Designing a Minibinder Against a Pseudomonadota Toxin

The target was a toxin from Pseudomonadota.

Target sequence: MSTFRLTADAKNDLVEIRRYTLHQWGALQASTYLAELRSTFHLLAESPRLGRARPDVAPGVLSFPHGGHVVYYQTRESVLIVFAVLHKSMVPESHLTSRSPE

Starting binder sequence: QEEDEEEEEEEDEEIYEELASIATMFYEEIRKSGNKKLKKELLKILEKFMKRPTEDSPEDFKKYAKKILSKQ

Folding the sequences together gives this model.
């Protein structure tokens, strides 16, 4: 049994992604993209090693691409902690320095 | 020199992104099926492909994933 948890910051990222995709493509496409993102969270919860190590962000952090975004996560006590979902054009150091995976 | 490194990183990133997209698609299909044994099999081969992806990895993974799905 695999589980994941989103930090408050990651939940805010998803809200912004939903707003953007809704505005650009409409409700069906926004809903579909968010469902696909959740499927990716399930995948990573079962196989956290799929991501790339990101020591440039912080020790133990991994990243995994999804569409135009990158999922940033860590594991703690067998729970996948997603703490950011950023557009791939964003520089992670400037957007992640204040975030905690808890 | 920087241009060469940048090109190599972009090609590696493109392959990785393609493989990740394909992986999520097949994972969701098997997850919905409820077949835990085949899901674990899919995840094992995916971890191998994602660790050292090459230009052929996306097509090779597709072949293995389709073979796994055919066992359902």
């Amino acid at each position: 049994m695999s589980t994941f948890r989103l930090t408050a910051d990651a939940k805010n990222d998803l809200v912004e992604i939903r707003r953007y995709t809704l505005h650009q493509w409409g409700a069906l496409q926004a809903s579909t993209y968010l469902a696909e993102l959740r499927s990716t969270f399930h995948l990573l919860a079962e196989s956290p090693r799929l991501g790339r190590a990101r020591p440039d962000v912080a020790p133990g952090v991994l990243s995994f691409p999804h569409g135009g975004h990158v999922v940033y996560y860590q594991t703690r006590e067998s729970v996948l902690i997603v703490f950011a979902v950023l557009h791939k054009s964003m520089v992670p150091e400037s957007h992640l320095t204040s975030r905690s995976p808890e | 020199q920087e241009e060469d490194e940048e090109e190599e990183e972009e090609e590696d990133e493109e392959i990785y992104e393609e493989l990740a997209s394909i992986a999520t698609m097949f994972y969701e299909e098997i997850r919905k099926s409820g077949n835990k044994k085949l899901k674990k099999e899919l995840l094992k081969i995916l971890e191998k492909f994602m660790k050292r992806p090459t230009e052929d990895s996306p097509e090779d993974f597709k072949k293995y994933a389709k073979k796994i799905l055919s066992k359902q």

All structures and effects on binding were predicted by computation, and none was measured.

The first design, E13Q/Y27F, was expected to raise affinity for the target. On binder helix 1, Gln13 made a hydrogen bond to target Arg52 where Glu13 had made a salt bridge. Phe27 gave up the tyrosine's hydrogen bonds to target Glu46 and the His42 backbone, but still lay against His42, Leu43 and Glu46. The ring therefore seemed more important than its hydroxyl, although neither mutation could be credited alone. This design became the incumbent.

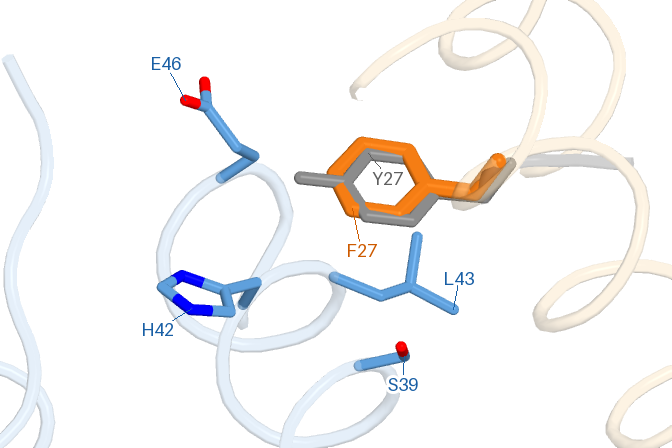
Y27F is shown beside target Ser39, His42, Leu43 and Glu46, with the old side chain gray, the new one orange and target residues blue. In every panel, a dashed line is a polar contact in that particular model; the discussion ignores those that don't recur across predictions.

Compared with the incumbent, R31M/K39E ranked lower for predicted binding. Met31 still touched target His42, but reversing the charge at position 39, on helix 2, removed a salt bridge to target Glu46. Binder Phe27 also lost contact with Glu46, so weaker engagement of this acidic residue may explain the decline.

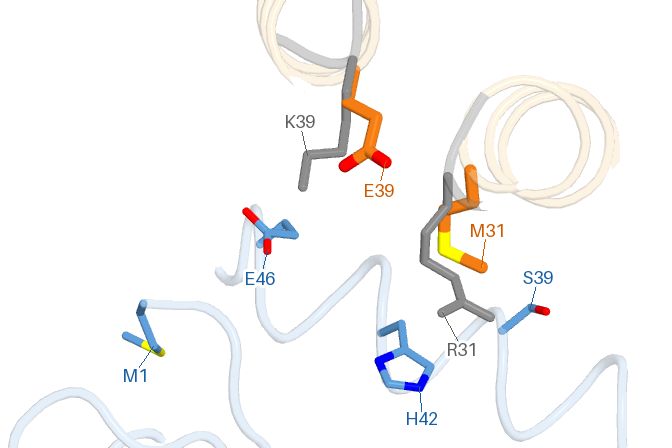
R31M/K39E is shown with target Ser39, His42 and Glu46.

Within the binder, F27M/E47R decreased predicted affinity. Met27 reached only target Leu43, losing the ring's contacts with His42 and Glu46. On helix 2, Arg47 kept the glutamate's hydrogen bond to target Ser47 and its contact with Leu50, but no longer packed against the serine. A flexible methionine probably covered less surface than the ring, though either mutation could have contributed.

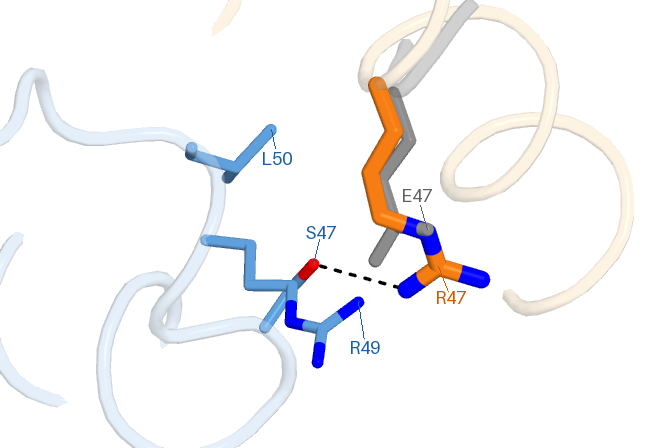
E47R is shown with target Ser47, Arg49 and Leu50.

With Y16R/L46Y, the modelled interaction suffered greatly. Binder Tyr16 had rested against target Arg52 and Pro65 and hydrogen-bonded to the backbone, whereas Arg16 touched only Arg52, bringing like charges together. On helix 2, the larger Tyr46 retained target Leu50 but lost Leu43. The binder shifted, and its Thr24 lost target Ser39 and Thr40. Repulsion, added bulk or both may have displaced it.

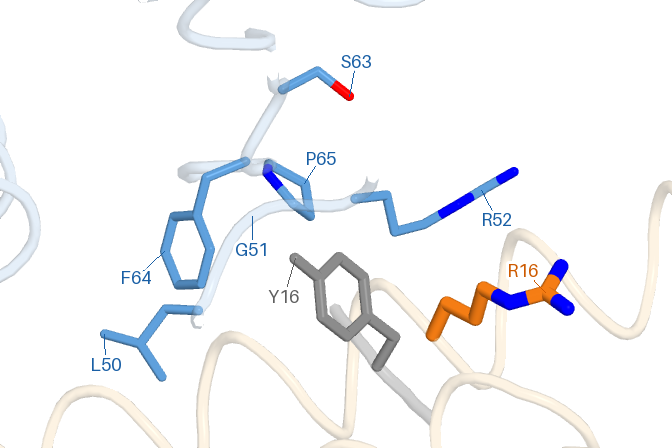
Y16R is shown with target Leu50, Arg52, Phe64 and Pro65.

The F27R/E47P design was predicted to bind far worse and was dropped. Arg27 still touched target His42 and Leu43 and even formed a salt bridge with Glu46. Pro47 kept target Leu50 but lost the hydrogen bond to Ser47. Because proline lacks the amide hydrogen that helical bonding requires, it may also have weakened helix 2.

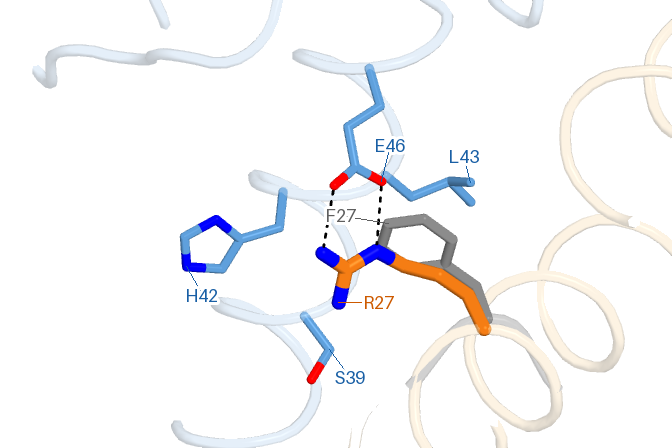
F27R is shown with target His42, Leu43 and Glu46.

T24L/E28M in the binder was expected to raise affinity. On helix 1, Thr24 had hydrogen-bonded to target Thr40, and Glu28 to target Ser39. Both bonds disappeared, but Leu24 spread across target Glu36, Ser39 and Thr40, while Met28 met Glu36 and Ser39. Polar residues also offer carbon surfaces, which these nonpolar side chains may have covered well. Removing a negative charge near Glu36 could have helped too. Both mutations joined E13Q/Y27F in the new incumbent.

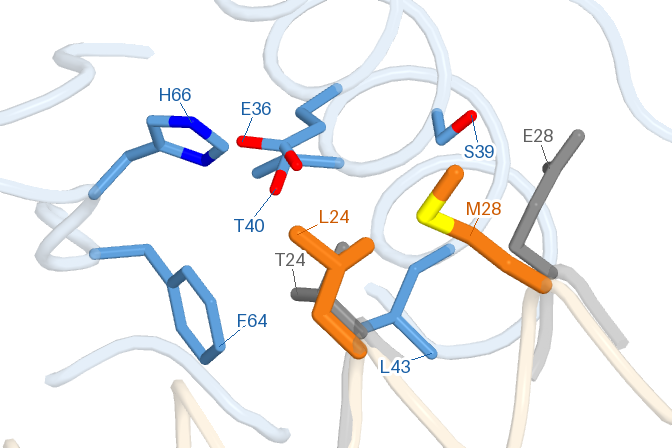
T24L/E28M is shown with target Glu36, Ser39 and Thr40.

Against this incumbent, A20S/F27N ranked far lower for predicted binding. Ser20 preserved the alanine's contacts with target Phe64 and Pro65, but placed a hydroxyl beside these nonpolar residues. Asn27 touched only target Leu43, and binder Leu24 and Met28 both lost target Glu36. The smaller contact patch at position 27 and the cost of burying polar groups were both plausible causes.

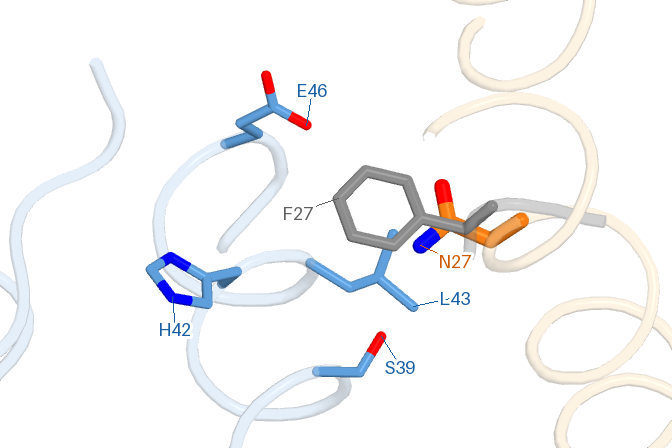
F27N is shown with target His42, Leu43 and Glu46.

The K36R/K67E change did not appreciably alter predicted affinity. Neither binder position, on helices 2 and 3 respectively, made a persistent target contact before or after mutation, which probably explains why even a charge reversal was tolerated. The incumbent was retained.

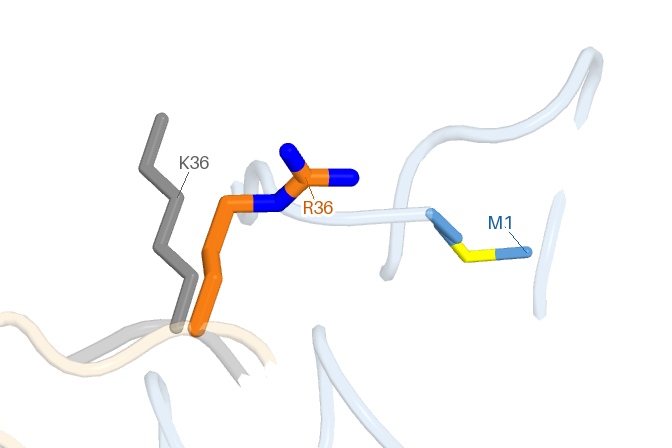
K36R is shown with target Met1.

With D12W/R31L, the predicted interaction suffered severely, and the binder could not be placed reliably on the target. In the incumbent, Asp12 formed a salt bridge with target Arg52, while Arg31 touched and hydrogen-bonded to target His42. Tryptophan could not supply that charge, nor leucine that hydrogen bond, but without a dependable structure the cause remained uncertain.

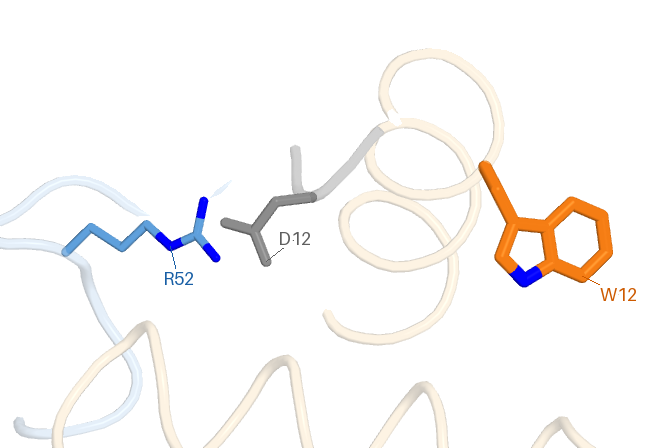
D12W is shown near target Arg52, with the variant superimposed on the incumbent's pose.

Y16M/R31Q brought no clear gain or loss in predicted binding and was not adopted. Met16 kept target Arg52 but lost Pro65 and the hydrogen bond to the Leu50 backbone, and Gln31 made no lasting contact. New packing may have compensated, since binder Lys39 settled against target Glu46, and binder Leu43 against target Leu43 and Ser47.

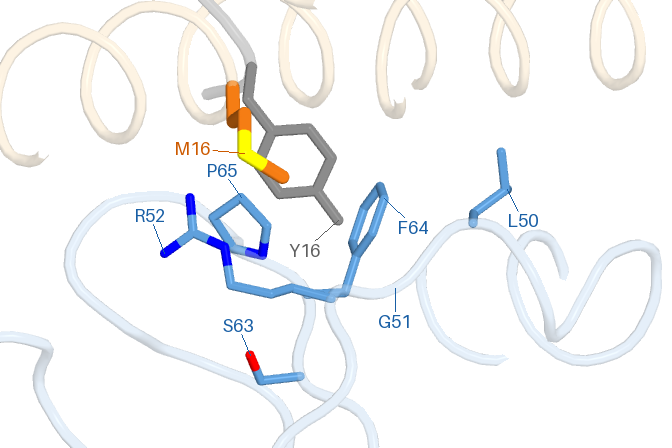
Y16M is shown with target Leu50, Arg52 and Pro65.

Y16L/E47D was expected to leave affinity about the same. Leu16 only grazed target Arg52 and Pro65, and binder Asp12 lost its salt bridge. The shorter Asp47 exchanged its contacts with target Ser47 for a salt bridge to Arg49, while binder Lys39 and Leu43 gained the same packing as in the previous design. Gains and losses apparently balanced, and the incumbent stayed.

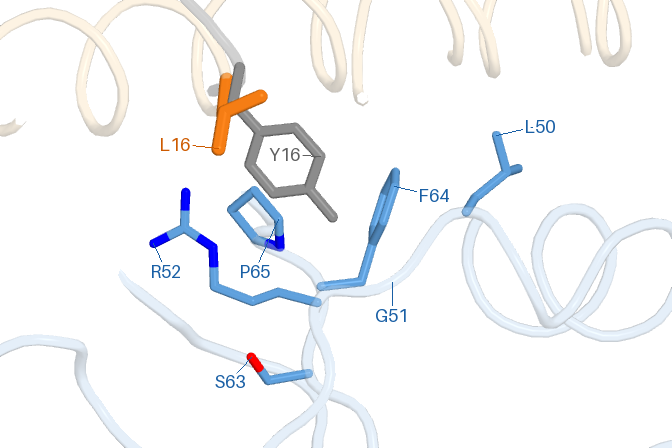
Y16L is shown with target Leu50, Arg52 and Pro65.

Set beside the incumbent, F27Y/R31E ranked about equally for predicted binding and was not carried forward. Tyr27 lay against target His42 and Leu43 and recovered its hydrogen bond to Glu46. Glu31 lost target His42 and brought a negative charge close to Glu46. Either ring thus seemed acceptable at position 27, although opposing effects of the two mutations could have cancelled.

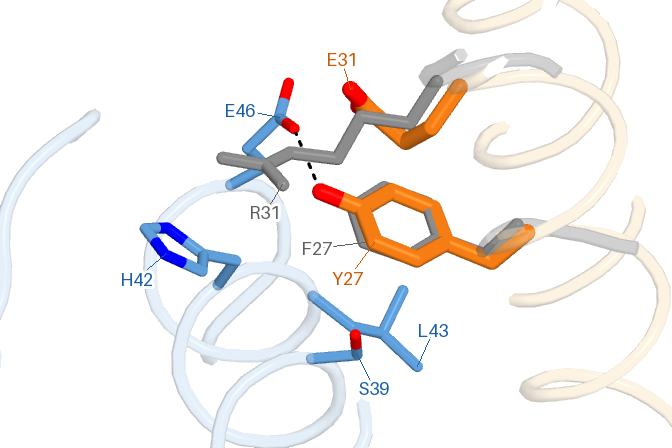
F27Y/R31E is shown with target His42, Leu43 and Glu46.

Within the binder, L24D/R31M sharply decreased predicted affinity, and no trustworthy binding pose emerged. In the incumbent's arrangement, Asp24 would have put a carboxylate beside target Glu36 in place of leucine's nonpolar surface, and Met31 would have lacked arginine's hydrogen bond to target His42. Since other designs had tolerated losing Arg31, the aspartate was the likelier cause, though it was not tested alone.

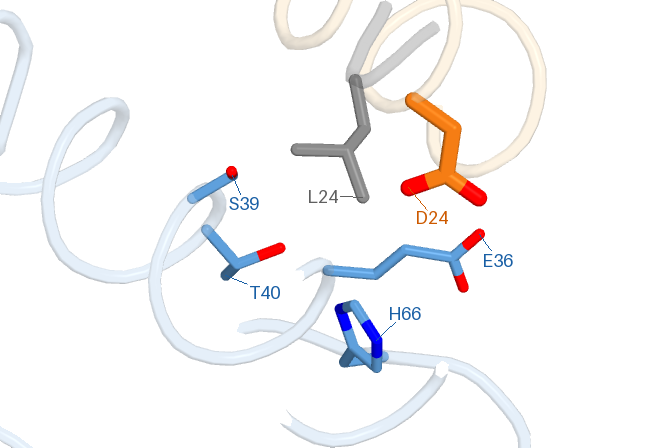
L24D is shown near target Glu36, Ser39 and Thr40, with the variant superimposed on the incumbent's pose.

The modelled interaction between the target and E17R/L24H suffered greatly. Arg17 touched target Pro65 just as the glutamate had. His24 met target Glu36, Thr40 and His66 and hydrogen-bonded to Ser39, Thr40 and the Glu36 backbone, while binder Met28 lost target Ser39. These contacts did not readily explain so large a decline, although new hydrogen bonds do not always repay the cost of removing polar groups from water.

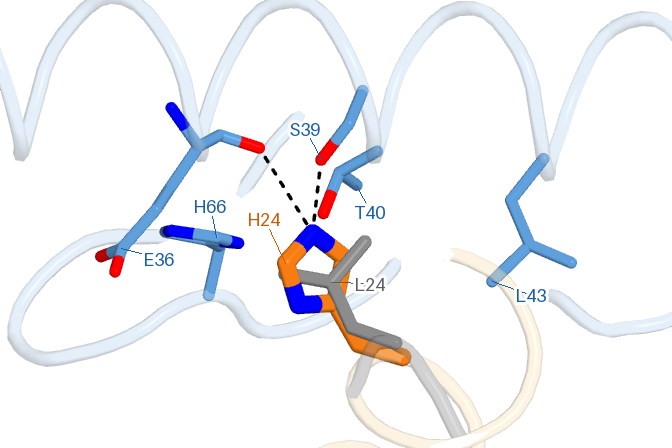
L24H is shown with target Glu36, Ser39, Thr40 and His66.

L24S/M50L was predicted to bind much worse and was discarded. Ser24 offered a hydrogen bond to target Thr40 in place of leucine's broad packing. On helix 2, the leucine replacing Met50 still touched the target's Leu50 but no longer reached its Phe64. Shorter side chains at both sites probably left the surface less well covered, despite new contacts from binder Met28 and Leu46.

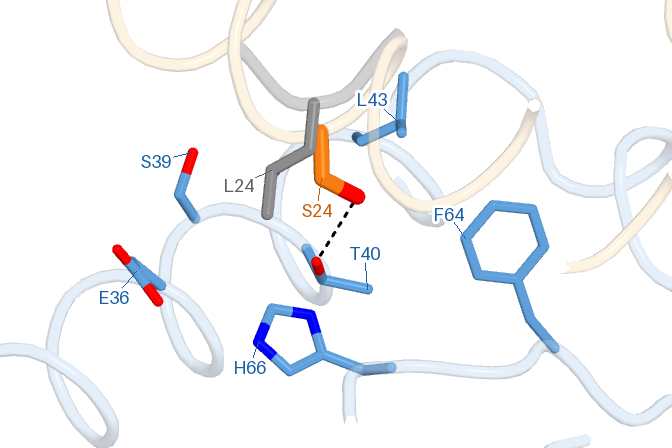
L24S is shown with target Glu36, Ser39 and Thr40.

L24T/K51R in the binder was expected to lower affinity. Thr24 touched and hydrogen-bonded to target Thr40 but lost Glu36 and Ser39. Neither lysine nor arginine at binder position 51 made a steady target contact, so this design gave the clearest indication that leucine's wider packing was worth more than threonine's hydrogen bond.

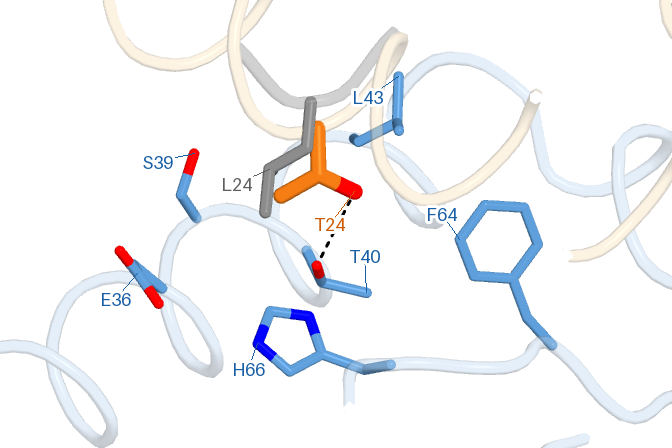
L24T is shown with target Glu36, Ser39 and Thr40.

The best design overall was E13Q/T24L/Y27F/E28M. It ranked far above the starting binder for predicted binding, and its interface was modelled with confidence.

Final binder sequence: QEEDEEEEEEEDQEIYEELASIALMFFMEIRKSGNKKLKKELLKILEKFMKRPTEDSPEDFKKYAKKILSKQ

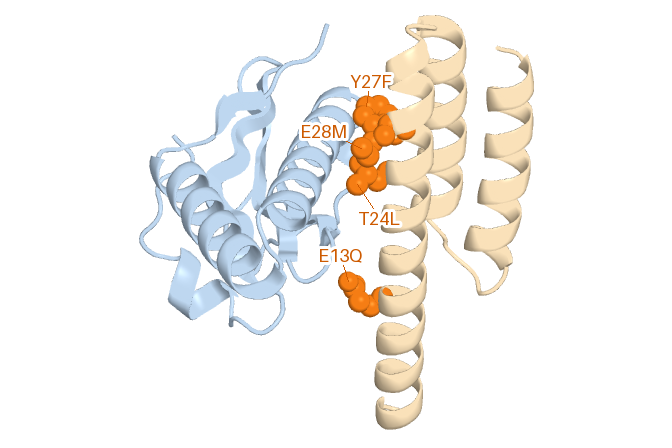
The final complex is shown with the target pale blue, the binder pale orange and the side chains that differ from the start as orange spheres.

The predictions favored a binder with a nonpolar stripe along helix 1. Leu24 and Met28 covered target Glu36, Ser39 and Thr40, and an aromatic ring at position 27, phenylalanine or tyrosine, lay against target His42 and Leu43. The small Ala20 met target Phe64 and Pro65, while Leu46 and Met50 on helix 2 covered target Leu50, with Met50 also reaching Phe64. These last three preferences were less certain, because each was changed only alongside another interface residue.

Around this stripe, the favored design placed Asp12 and Gln13 at target Arg52, Lys39 at target Glu46, and an acidic residue at position 47 near target Ser47 and Arg49. Binder position 16 accepted tyrosine, methionine or leucine, and Arg31 could give way to glutamine or glutamate in the pairs tested. With the caution that all mutations came in pairs, the predictions argued against small, polar or charged residues at binder position 24, loss of the ring at 27, arginine at 16, glutamate at 39 and proline within helix 2. At the center of this site, they favored broad nonpolar packing over additional hydrogen bonds.